Student: An arginine sits right beside a lysine on one helix of our target, enterobactin synthase component D from Enterobacterales. How does a nanobody fit the site around it?

The target is: METHYSTLSLANHTLHSIRYDPITFSPDDLLWIPHHEKLNRAIVKRQAEHLAGRIAASYAIKQLTGCIEVLKMGDQNEPIWPSGIRGSISHDNNLALSIALNNRDALVGIDIETILNEFGAKQIWQEVITLDEQKQFGDLPFSLGVILAFSAKESLYKALHCHVNRFFDFFSAEVIQITQNTLTLKLTETLAIFPVGAKFTLHWQQLGQQVITLLCCTSFKNYHQFDERDS

The starting nanobody is: QVQLVESGGGMVQPGGSLRLSCAASGFSILSFYMSWVRRAPGKGPEWVSYIDGLTGTTDYADSVKGRFTISRDNAKNTLYLQMNSLKPEDTALYYCARESRAFDLGPGDIWGQGTQVTVSS

Tutor: Every structure and outcome here reflects a computer's prediction of the interface, and none is an experimental measurement. Numbering runs sequentially along each chain, without an antibody scheme. That arginine is target R46, and it starts out paired with binder E99 in CDR3.

Student: What does S31G+D104S do?

Tutor: Computed binding goes up, making this mutant the incumbent. In CDR1, glycine gives up most of serine's contact with target F170. In CDR3, S104 keeps the aspartate's hydrogen bond to target H91 but lets go of H50. Shedding a negative charge near target E49 may help, though the two mutations cannot be separated.

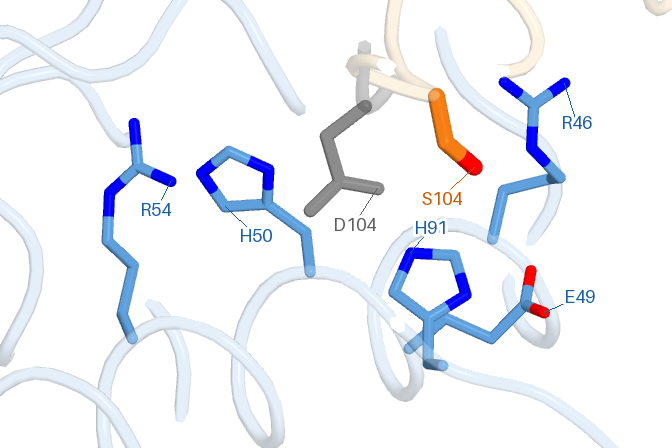
D104S near target R46, E49, H50 and H91, with the old side chain gray, the new one orange and target residues blue. The close-ups each come from a single predicted structure, whose polar contacts are dashed; some don't hold up in repeat predictions, and the text doesn't count them.

Student: And F103V?

Tutor: It ranks lower. The CDR3 phenylalanine nestles among target N77, E78, P79, Y157, K158 and H161, whereas valine only grazes I89, H91 and K158. Binder S104 also loses its bond to H91. Valine is probably too small to fill the ring's space.

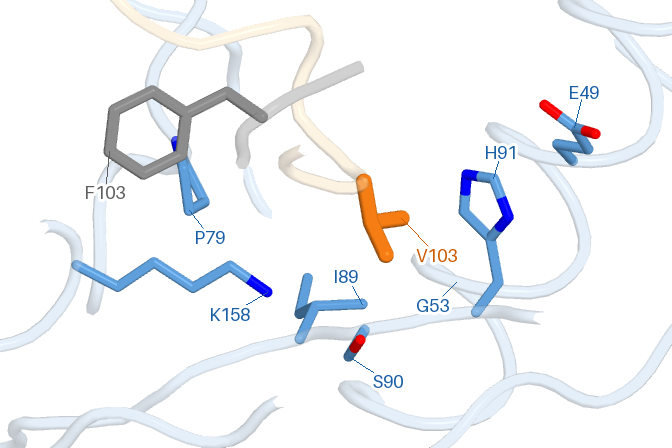
F103V with target P79, I89, H91 and K158.

Student: How about Y33E+R101H?

Tutor: The pair is computed to be strongly unfavorable. In CDR1, Y33 rests against target R46, and glutamate adds salt bridges to K45 and R46. In CDR3, histidine reduces R101's salt bridge with target E113 to a hydrogen bond and touches E154 instead of F150. Binder S28 loses its bond to target E127, and framework W47 its packing against R41 and A42. Those losses may outweigh the new charge pairs.

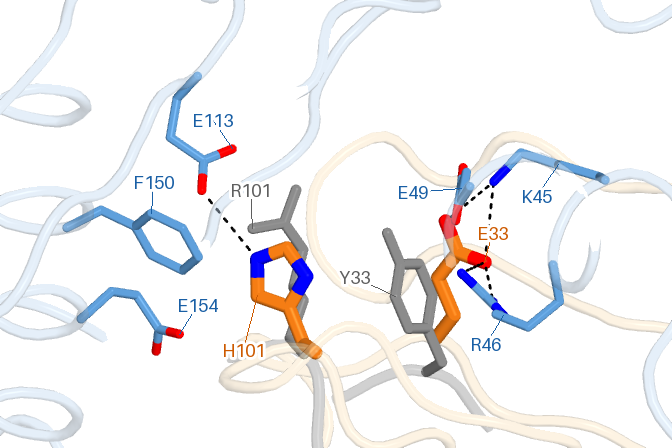
Y33E+R101H with target K45, R46, E113, F150 and E154.

Student: What happens with D59E+R101K?

Tutor: It is predicted to be roughly neutral, so the incumbent stays. Lysine loses target E113 and F150, merely brushing H91, while position 59 in CDR2 trades contact with target I43 for a salt bridge to K45. One charge pair may compensate for the other.

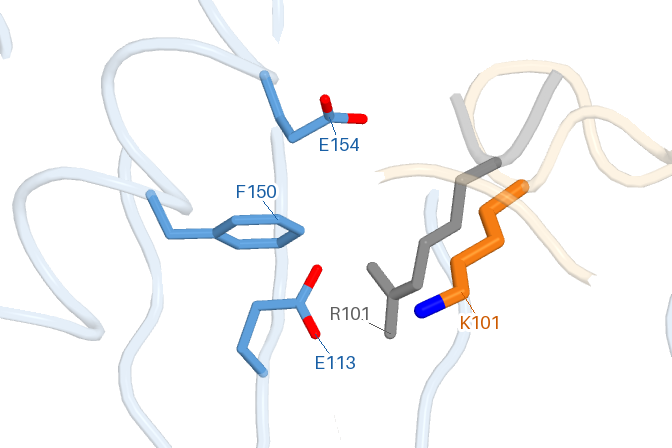
R101K with target E113, F150 and E154.

Student: And F27T+Y33W, both in CDR1?

Tutor: Computed binding goes down. F27 has no stable target contact, and threonine only skims target F167. Tryptophan lies against R46 as tyrosine does, so its bulk finds no new partner. Elsewhere, binder L54 gains target I147, but binder W47 and F103 lose packing with R41 and Y157, respectively.

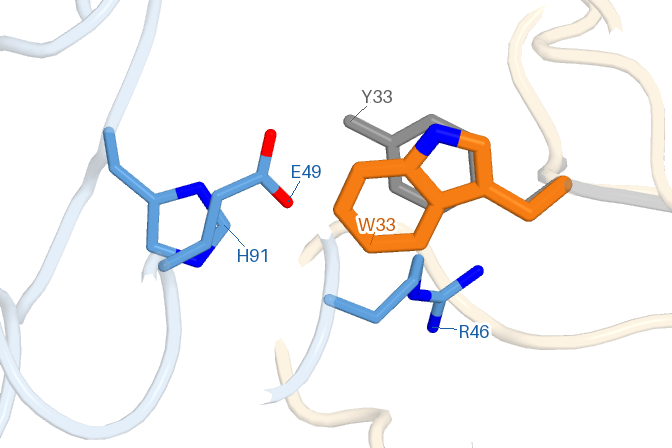
Y33W with target R46, E49 and H91.

Student: What about F103D+S104D?

Tutor: It ranks about level with the incumbent and is not kept. The ring's contacts vanish and the nanobody shifts. D103 hydrogen-bonds to target H50 and H91, while position 104 leaves H91 to bond with S88 and the I89 backbone. This polar network apparently makes up for the lost ring, as valine does not.

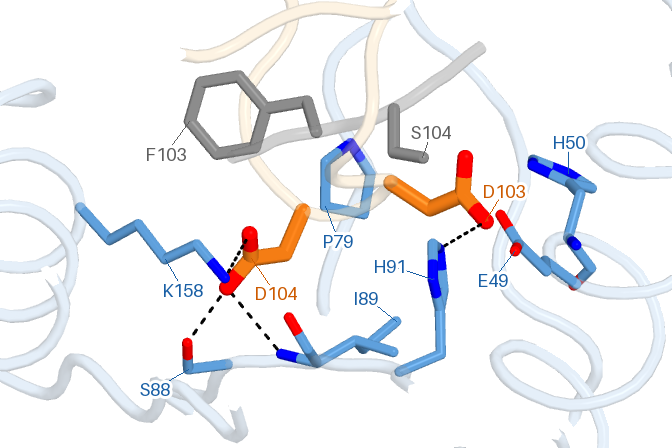
F103D+S104D with target H50, S88, I89, H91 and K158.

Student: What does I29F do?

Tutor: It is predicted to be beneficial and joins the incumbent. Neither side chain at this CDR1 position touches the target consistently. However, neighboring L30 picks up target F150 and F170, while binder R101 releases F150. The effect is probably indirect, with the ring adjusting how the loop presents its leucine.

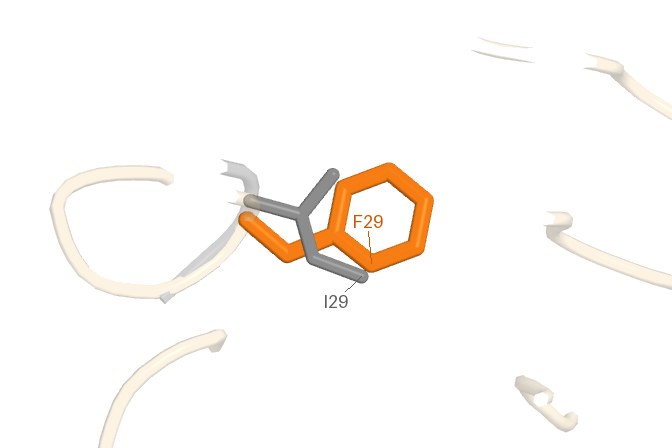
I29F, with no target residue near enough to draw.

Student: How does G31F+S104E fare?

Tutor: It ranks far lower. Where glycine hardly reaches target F170, phenylalanine covers F167, D169 and F170. S104 by now only grazes target R46 and H50, whereas glutamate bonds to H50 and touches I89. Binder F103 loses target K158, however. The larger side chains may crowd the loops, but the contacts alone do not explain such a drop.

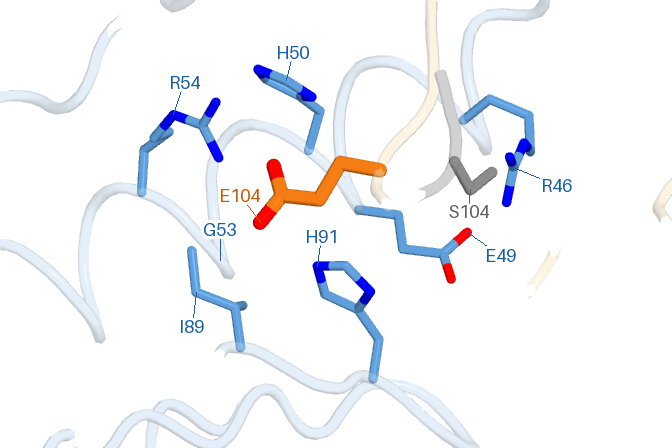
S104E with target R46, E49, H50 and I89.

Student: And S28Y+L105Q?

Tutor: That mutant is computed to be unfavorable. In CDR1, tyrosine forfeits serine's hydrogen bond to target E127 and finds no lasting substitute. In CDR3, leucine lies against target L39, A42, R46 and H50; glutamine keeps only H50 and adds a bond to H91. Either loss could be responsible.

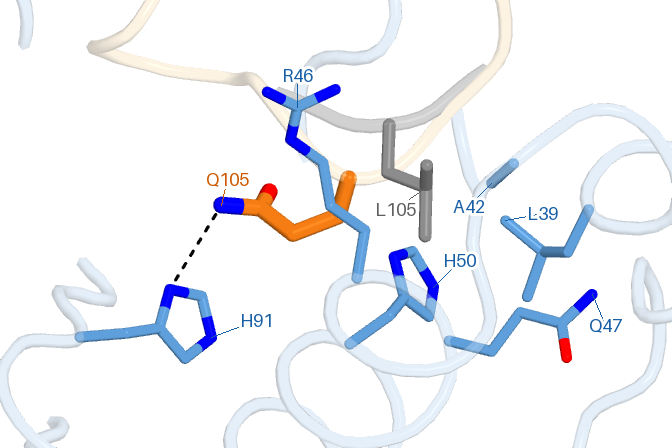
L105Q with target L39, A42, R46, H50 and H91.

Student: What comes of D59S+R101E?

Tutor: Computed binding goes down sharply. Serine drops the contact with target I43, and glutamate puts a negative charge beside target E113, where arginine makes a salt bridge. The nanobody moves, breaking the backbone bond between its W47 and target R41. Repulsion is a plausible cause, since the lysine mutant also lacks the bridge yet holds level.

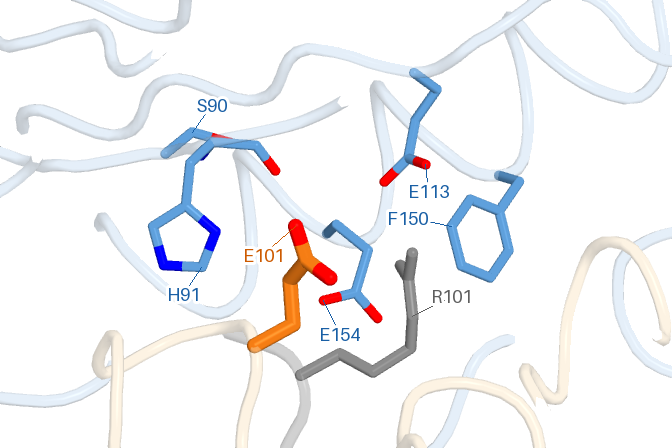
R101E with target H91, E113, F150 and E154.

Student: How about L105S+P107L, in CDR3?

Tutor: It ranks higher and becomes the incumbent. S105 surrenders leucine's packing but touches target N77 and makes a backbone hydrogen bond with H50. L107 keeps proline's backbone bond to N77 and reaches target K38, L39 and M73. Binder G108 adds another backbone bond to N77, and R101 regains target F150. The loop seems to relocate its hydrophobic anchor, perhaps helped by losing the rigid proline.

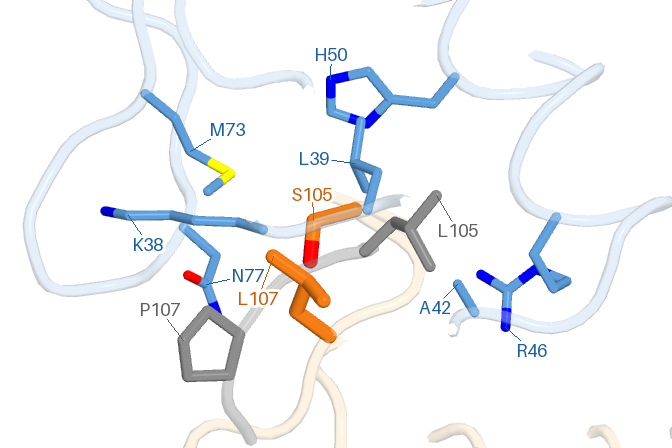
L105S+P107L with target K38, L39, H50, M73 and N77.

Student: What about Y33D+A102W?

Tutor: It is predicted to be highly deleterious. Aspartate scarcely reaches target R46, on which tyrosine rests. In CDR3, alanine fits against target Y157 and K158, but tryptophan retains only K158, and binder R101 loses its bridge to E113. The big ring may displace the loop, though losing the tyrosine could matter as much.

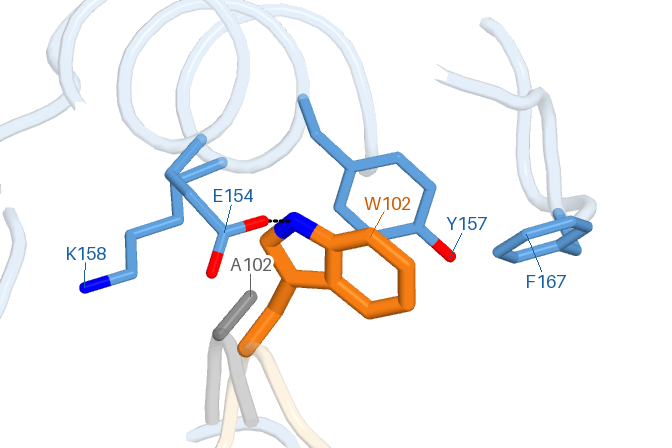
A102W with target E154, Y157, K158 and F167.

Student: And A102F+L107R?

Tutor: This mutant ranks much lower. The binding pose changes, and position 102 moves from target Y157 and K158 to I89, S90 and H91. Arginine abandons leucine's patch around target L39 and M73 for a salt bridge with E154 and contacts with Y157 and F167. Bulk at 102 or charge at 107 may be incompatible with the earlier arrangement.

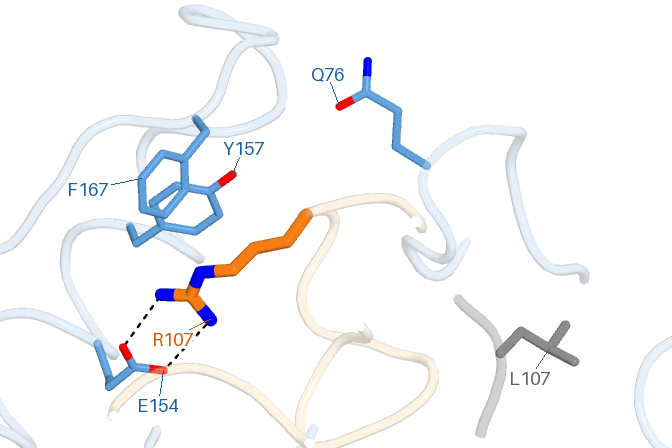
L107R, with the old binder laid onto the new pose, near target Q76, E154, Y157 and F167.

Student: What does Y50R+E99D do?

Tutor: It is computed to be very unfavorable. In CDR2, tyrosine leans on target I43 and R46; arginine still touches R46 but brings positive charge close to both it and K45. D99 preserves the salt bridge to R46, so repulsion at position 50 is the likelier explanation, even though binder D59 gains a bridge to K45.

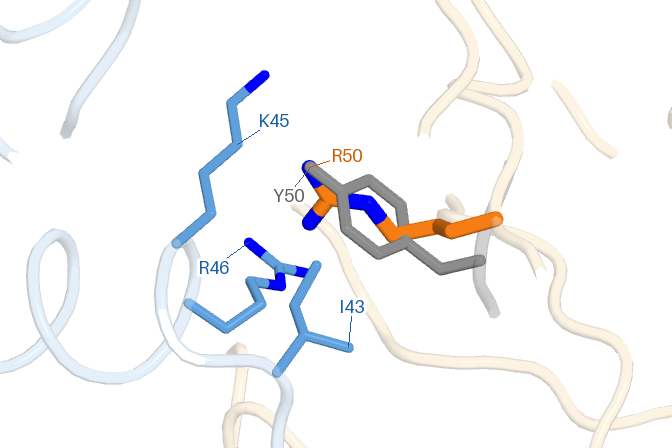
Y50R with target I43, K45 and R46.

Student: Which design comes out best overall?

Tutor: The incumbent carrying I29F+S31G+D104S+L105S+P107L. It ranks far higher than the start, and its interface is predicted with confidence.

Its sequence is: QVQLVESGGGMVQPGGSLRLSCAASGFSFLGFYMSWVRRAPGKGPEWVSYIDGLTGTTDYADSVKGRFTISRDNAKNTLYLQMNSLKPEDTALYYCARESRAFSSGLGDIWGQGTQVTVSS

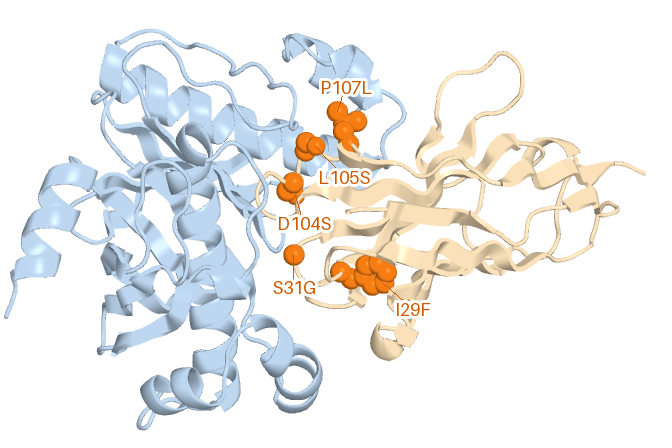
The whole final complex, with the target pale blue, the binder pale orange and side chains that differ from the start as orange spheres.

Student: So what does this target want from a binder?

Tutor: The predictions favor surrounding target R46 with tyrosines at binder positions 33 and 50 and an acid at 99, while framework W47 holds target R41 and A42. In CDR1, they favor S28 bonding to target E127 and hydrophobic L30 against I124, F150 and F170, with phenylalanine at binder position 29 and glycine at 31.

In CDR3, they favor arginine at 101 facing target E113, a small residue at 102, and an aromatic ring at 103 among target P79, Y157 and H161, although aspartates at 103 and 104 offer a comparable alternative. Serines at 104 and 105 supply hydrogen bonds, and leucine at 107 covers target L39 and M73.

They disfavor positive charge beside target K45 and R46, negative charge beside E113, and bulky side chains at binder positions 31 and 102, even when these add contacts. Most of these preferences come from paired mutations, so each position's share remains an inference.